The starting design is a 67-residue minibinder that lays two helices against a largely helical face of the endoribonuclease HigB from Victivallis. All structures and binding outcomes described here are computational estimates, and none has been measured.

Target sequence: MIESFKQKELEKFFLTGKGKIPQPVHRKRVEKILDLLDAATVPENMNFPGSGFHKLQPPTADRYAVSVSGNWRICFIFRNGNADQVEYIDYH

Starting binder: QEEEIEEEIEELKRWIKSTVQEIERLMNSPDSGSPAAKREIEFLIKLIARLLRRLYRRMAELAQQQQ

Co-folded model of the target and the binder:
Amino acid sequence: MIESFKQKELEKFFLTGKGKIPQPVHRKRVEKILDLLDAATVPENMNFPGSGFHKLQPPTADRYAVSVSGNWRICFIFRNGNADQVEYIDYH
Amino acid sequence: QEEEIEEEIEELKRWIKSTVQEIERLMNSPDSGSPAAKREIEFLIKLIARLLRRLYRRMAELAQQQQ
Repeated sequence: MIESFKQKELEKFFLTGKGKIPQPVHRKRVEKILDLLDAATVPENMNFPGSGFHKLQPPTADRYAVSVSGNWRICFIFRNGNADQVEYIDYH
Repeated sequence: QEEEIEEEIEELKRWIKSTVQEIERLMNSPDSGSPAAKREIEFLIKLIARLLRRLYRRMAELAQQQQ
């Protein structure tokens, strides 16, 4: 279950389908990733084909990323069956 | 718009259908009783529940726009 977001517009998008996110052409993929993350019980549930799922450094932070498009990622902390501090960001 | 909502409803229905099919495949596989298969089935069931909530919200929005 998603417990928190770092970005108010991403939270609004998740809860209502509204809210502004970067790269509007990828809204459907972002929504799909958030649906999967809300259902996830372990971080490995996010390791689906094409996800680019990987753990971020440092490994003790329990932070993970999945790819949206190009350098854009959904990043999150996953602990005790919950996702926290979910954000949609561009890694350059 | 009403067309965008209808498209999302159909997309959600397709995704739910494919998710049910994947659960059936896992249940009928030789390793269906394994801890890994059971965890995956649990995840997919939770996904269906999430998708159904979103589907019903979009159906309610469509009904409101048609009034």

The binder's second helix supplies most of the contacts. Its Phe43 and Leu47 cover the target's Leu36 and Ala39, while its Arg50 and Arg54 pair with acidic side chains among the target's Glu31, Asp35 and Asp38. From the first helix, Trp15 rests against the target's Lys32, Asp35 and Leu36. Each step alters the parent sequence, meaning the best binder so far.

The first step is E11N+E40R+K46S+R50L. Glu11 pairs with the target's Lys28, Glu40 grazes its Asn45, Lys46 lies against its Ala39 and Thr41, and Arg50 engages its Phe14, Asp35 and Asp38. The variant ranks far worse, and its placement is too uncertain to show new contacts. Leucine cannot replace arginine's salt bridges, a plausible cause, although the other substitutions may contribute.

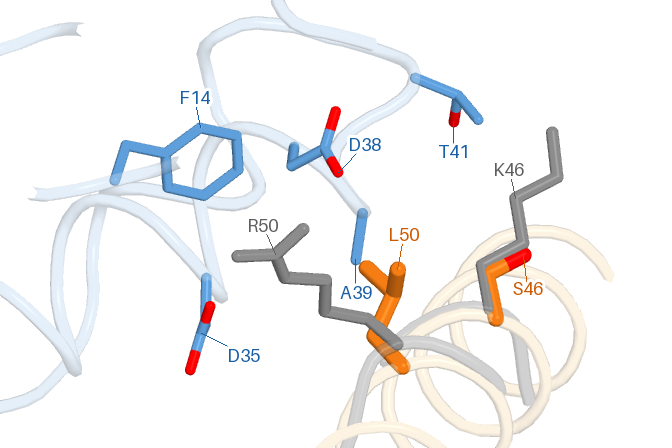
R50L and K46S near the target's Phe14, Asp35, Asp38, Ala39 and Thr41, with old side chains gray, new ones orange and target residues blue. In every panel, a dashed line is a polar contact in that particular model; the text counts only contacts that most of the models share.

G33N+Q64E changes a loop glycine and a glutamine late in the second helix, neither in lasting contact with HigB. Predicted affinity increases, and this becomes the parent sequence. The new residues also stay clear of the target, so contacts do not explain the gain.

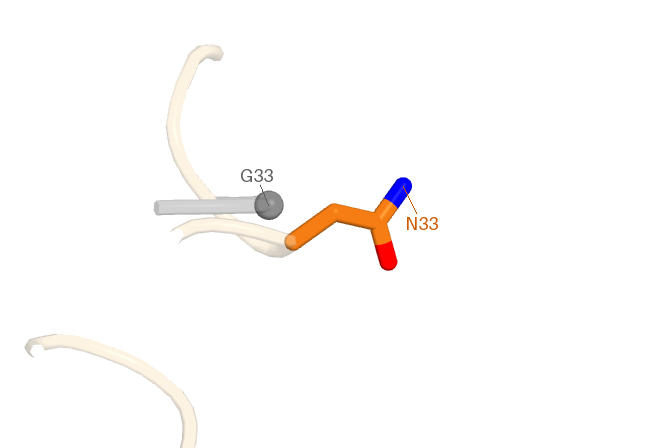
G33N, with no target residue near enough to draw.

K46R+R57K exchanges basic residues at Lys46, beside the target's Ala39 and Thr41, and Arg57, which hydrogen-bonds to the target's Leu15 backbone and touches its Thr16. The pair is predicted to be harmful. Arg46 adds a hydrogen bond to the target's Ala39 backbone, but Lys57 only brushes its Leu15, and the binder's Arg50 loses its hydrogen bond to the target's Phe14. Conserving charge does not conserve these contacts.

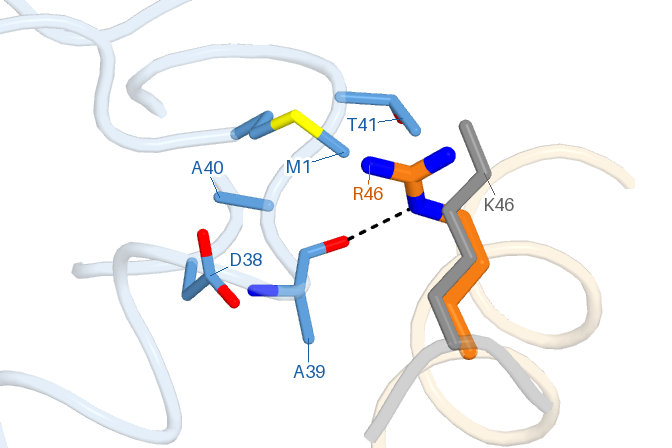
K46R beside the target's Asp38, Ala39, Ala40 and Thr41.

In E8D+R50E+L51N+R54Q, Glu8 starts near the target's like-charged Glu31, while Arg50, Leu51 and Arg54 surround its Asp35. This variant is predicted to bind far worse, and no reliable arrangement emerges. Removing both arginines and placing a carboxylate opposite the acidic patch probably turns attraction into repulsion.

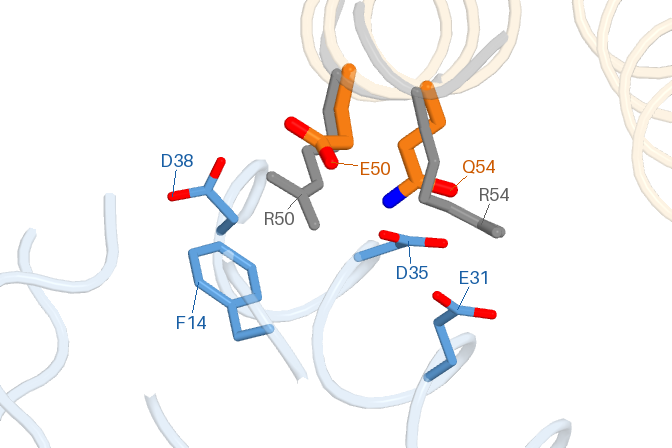
R50E and R54Q, overlaid on the earlier pose, with the target's Phe14, Glu31, Asp35 and Asp38.

K46Y+L47W+R50I+R57M runs along the second helix. Lys46 and Leu47 both touch the target's Ala39, Arg50 pairs with its Asp35, and Arg57 bonds to its Leu15 backbone. Predicted affinity decreases sharply, leaving the binder's position unresolved. Greasy side chains probably suit this polar surface poorly, and tryptophan may crowd the space that held leucine.

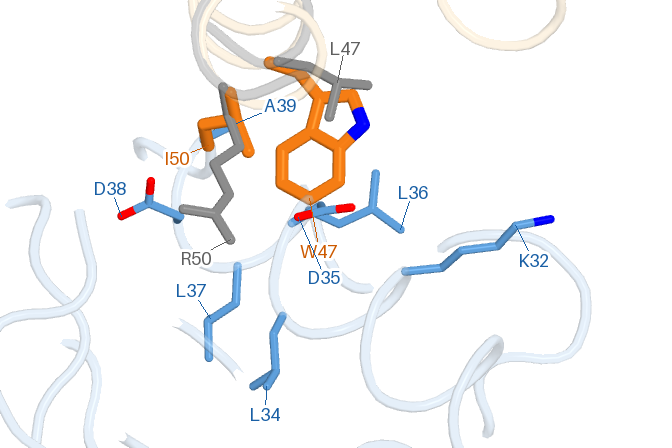
L47W and R50I, superimposed on the earlier pose, near the target's Asp35, Leu36, Asp38 and Ala39.

E40R+E61A replaces glutamates that just reach the target's Asn45 and Lys18, respectively. The result ranks worse. Neither new residue holds a contact, and the binder's Phe43 and Leu47 slip off the target's Leu36 and Asp35, respectively. Although the binder's Arg50 regains a salt bridge to the target's Asp38, looser central packing may outweigh it.

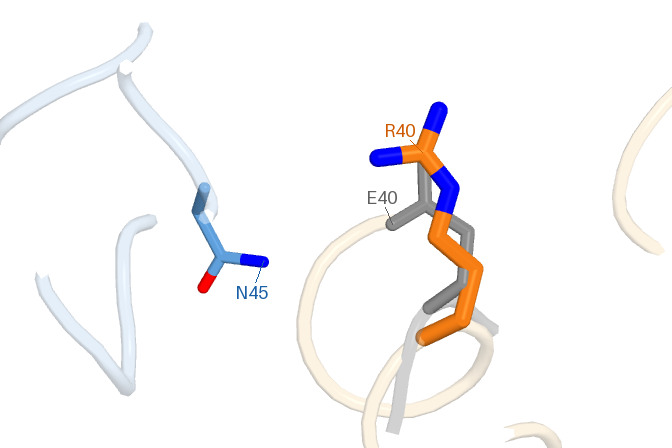
E40R and the target's Asn45.

Next comes E11L+E42M+K46R+E61P. Glu11 pairs with the target's Lys28, Glu42 and Lys46 flank its Thr41, and Glu61 skims its Lys18. The combination is predicted to be very harmful. Met42 keeps its contact and Arg46 hydrogen-bonds to the target's backbone from Asp38 to Ala40, but Leu11 and Pro61 lose touch. The missing salt bridge may matter, as may proline, which lacks the amide hydrogen a helix needs.

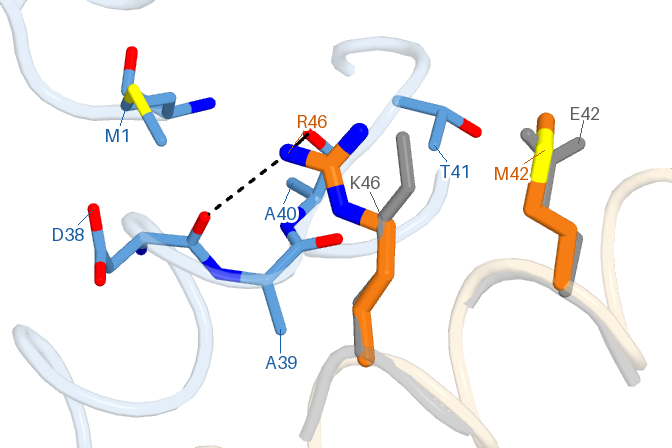
K46R and E42M near the target's Asp38, Ala39, Ala40 and Thr41.

R39Q+R57Q replaces Arg39, which has no stable partner, and Arg57, which meets the target's Leu15 and Thr16. The variant is predicted to bind better and is carried forward. Gln39 hydrogen-bonds to the target's Thr41 and Asn45, whereas Gln57 keeps only light contact, and the binder's Arg58 now pairs with the target's Glu31. Glutamine's neutral amide may suit the uncharged polar partners near position 39, though neither substitution is tested alone.

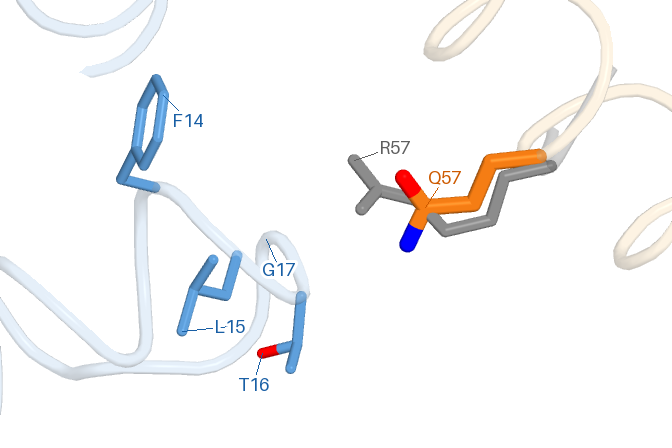
R57Q beside the target's Phe14, Leu15, Thr16 and Gly17.

E11Y+L51V alters Glu11, the partner of the target's Lys28, and Leu51, which leans on its Asp35. Predicted affinity decreases. Tyr11 merely grazes the target's Lys32, and the shorter Val51 no longer reaches the surface. Losing either the ion pair or the packing could account for the decline.

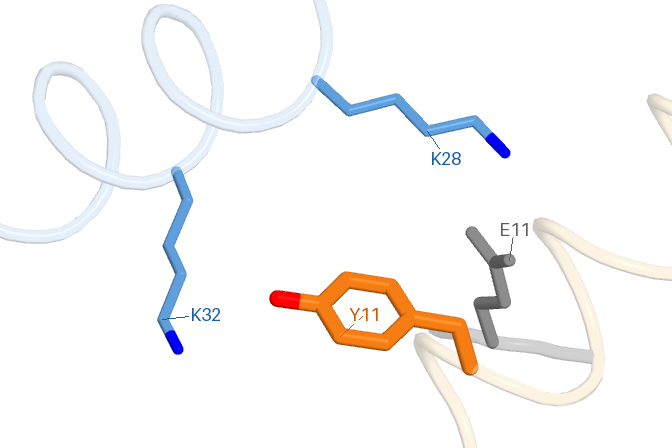
E11Y with the target's Lys28 and Lys32.

Q39K+E42K concerns Gln39, hydrogen-bonded to the target's Thr41 and Asn45, and Glu42, which also touches that threonine. The variant ranks worse than the parent sequence. Neither lysine settles against HigB, perhaps because this neutral edge offers no complementary charge.

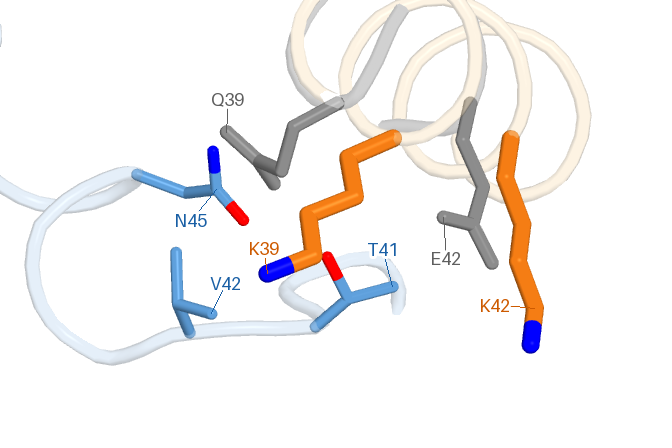
Q39K and E42K near the target's Thr41, Val42 and Asn45.

W15D+Q57V changes Trp15, lying across the target's Lys32 and Leu36, and Gln57, lightly touching its Leu15 and Thr16. The design is predicted to bind much worse. Val57 makes no lasting contact, while the binder's Asp15 and Glu11 both pair with the target's Lys32. Exposed salt bridges probably cannot repay the loss of the surface buried by an indole ring.

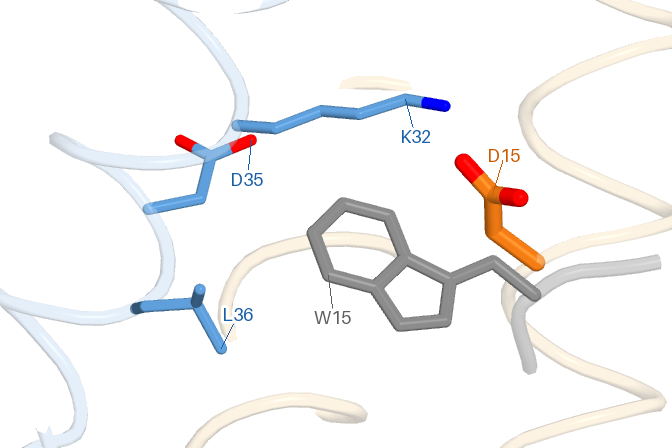
W15D against the target's Lys32, Asp35 and Leu36.

E42H+E61R acts on Glu42, against the target's Thr41, and Glu61, at the fringe of its Thr16 and Lys18. The change is predicted to be harmless but no real improvement, so the parent sequence stays. His42 and Arg61 faintly touch the target's Thr41 and Thr16, respectively, suggesting that these peripheral sites tolerate some variety.

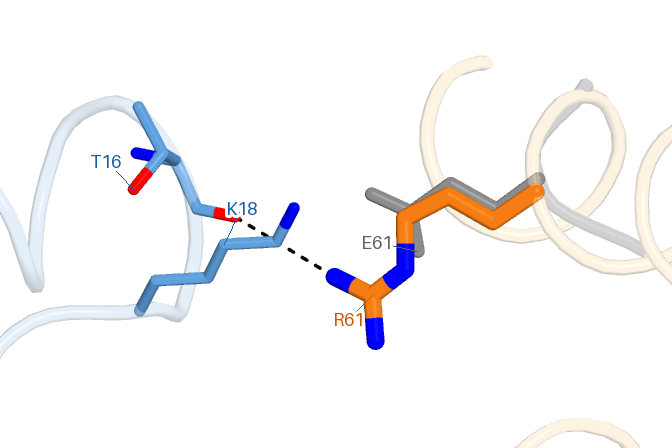
E61R with the target's Thr16 and Lys18.

In R50L+Q57M, the outgoing Arg50 bonds to the target's Phe14 backbone and pairs with its Asp35, while Gln57 skims its Leu15 and Thr16. Predicted affinity decreases steeply. Leu50 rests against the target's Asp38 and Ala39 without any polar bond, Met57 loses contact, and the binder's Leu51 leaves the target's Asp35. Since the arginine is the more deeply engaged residue, its removal is the likelier cause.

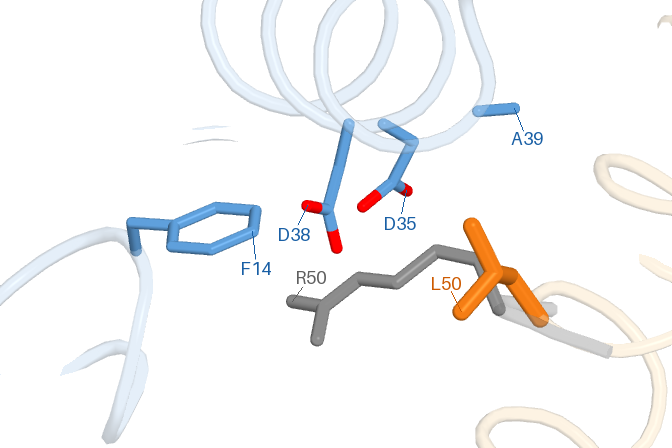
R50L among the target's Phe14, Asp35, Asp38 and Ala39.

M27K+S34T+R53L+R58K combines two sites away from HigB, Met27 and the loop's Ser34, with Arg53 and Arg58, which pair with the target's Asp38 and Glu31, respectively. It ranks better and becomes the parent sequence. Lys58 preserves its salt bridge, while Lys27, Thr34 and Leu53 make no stable contact. The binder's Glu8 now touches the target's Lys28, but other contacts disappear, so the interface offers no clear explanation.

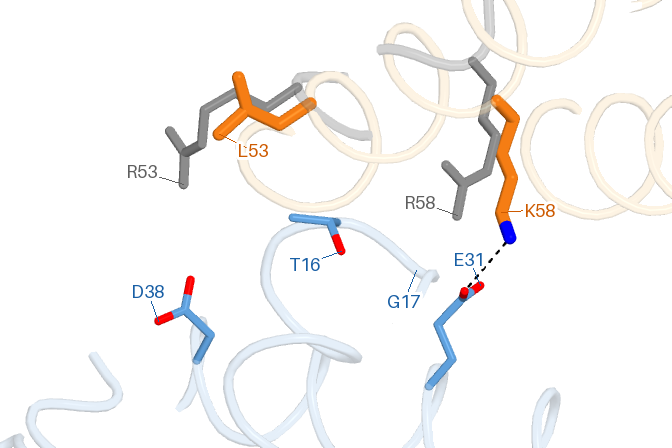
R58K and R53L with the target's Thr16, Gly17, Glu31 and Asp38.

E8S+R54D replaces Glu8, against the target's Lys28, and Arg54, which now bonds to its Phe14 backbone, touches its Glu31 and pairs with its Asp35. The substitutions are predicted to be severely harmful, and the complex cannot be modelled with confidence. Aspartate at position 54 would face the target's carboxylates, making repulsion a likely reason.

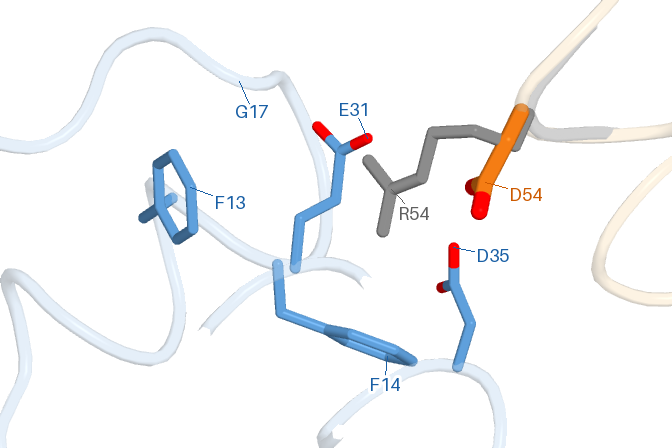
R54D, laid onto the earlier pose, near the target's Phe14, Glu31 and Asp35.

K46F+K58P changes Lys46, against the target's Ala39 and Thr41, and Lys58, paired with its Glu31. The variant ranks far worse. Phe46 keeps the same neighbors, but Pro58 forfeits the salt bridge, and the binder's Arg54 and Gln57 lose their holds on the target's Phe14 and Thr16, respectively. Distortion of the helix by proline is a reasonable suspicion.

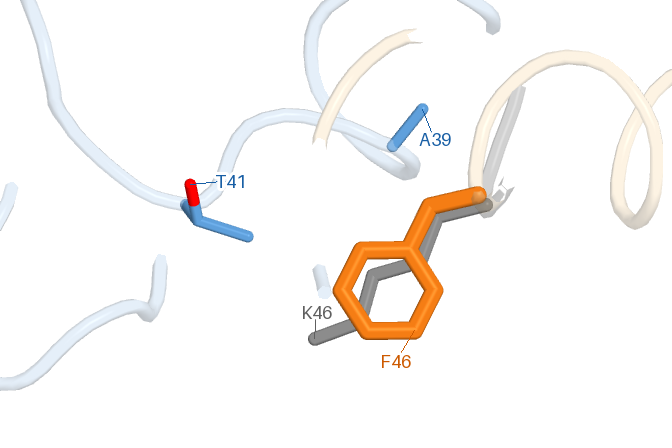
K46F beside the target's Ala39 and Thr41.

The best design carries M27K+G33N+S34T+R39Q+R53L+R57Q+R58K+Q64E. It ranks far better than the start, and its interface is modelled with confidence.

Final binder: QEEEIEEEIEELKRWIKSTVQEIERLKNSPDSNTPAAKQEIEFLIKLIARLLLRLYQKMAELAEQQQ

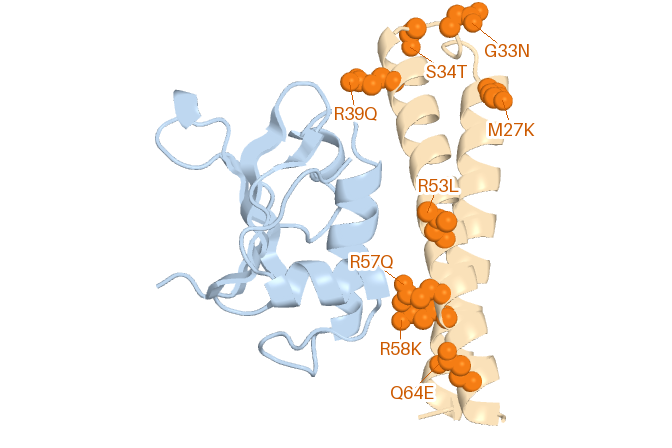
The final complex, with the target pale blue, the binder pale orange and side chains that differ from the start as orange spheres.

The predictions favor a binder that presents positive charge to the target's Glu31, Asp35 and Asp38. Arginines at binder positions 50 and 54 appear central, since every variant replacing either ranks far worse, although always alongside other substitutions. Position 58 can reach the target's Glu31 with lysine or arginine, whereas the arginine at 53 appears dispensable. Beside this charged center, the binder's Trp15, Phe43 and Leu47 provide hydrophobic cover for the target's Leu36, Ala39 and Ala40.

At the edges, the predictions favor keeping the binder's Glu11 and Lys46 and placing glutamine at 39 and 57. In the final model, Gln39 touches the target's Val42 and Gln57 hydrogen-bonds to its Thr16 backbone. The changes to avoid are acidic residues opposite the acidic patch, hydrophobic replacements for Arg50, a small charged residue in place of Trp15, and proline in the second helix.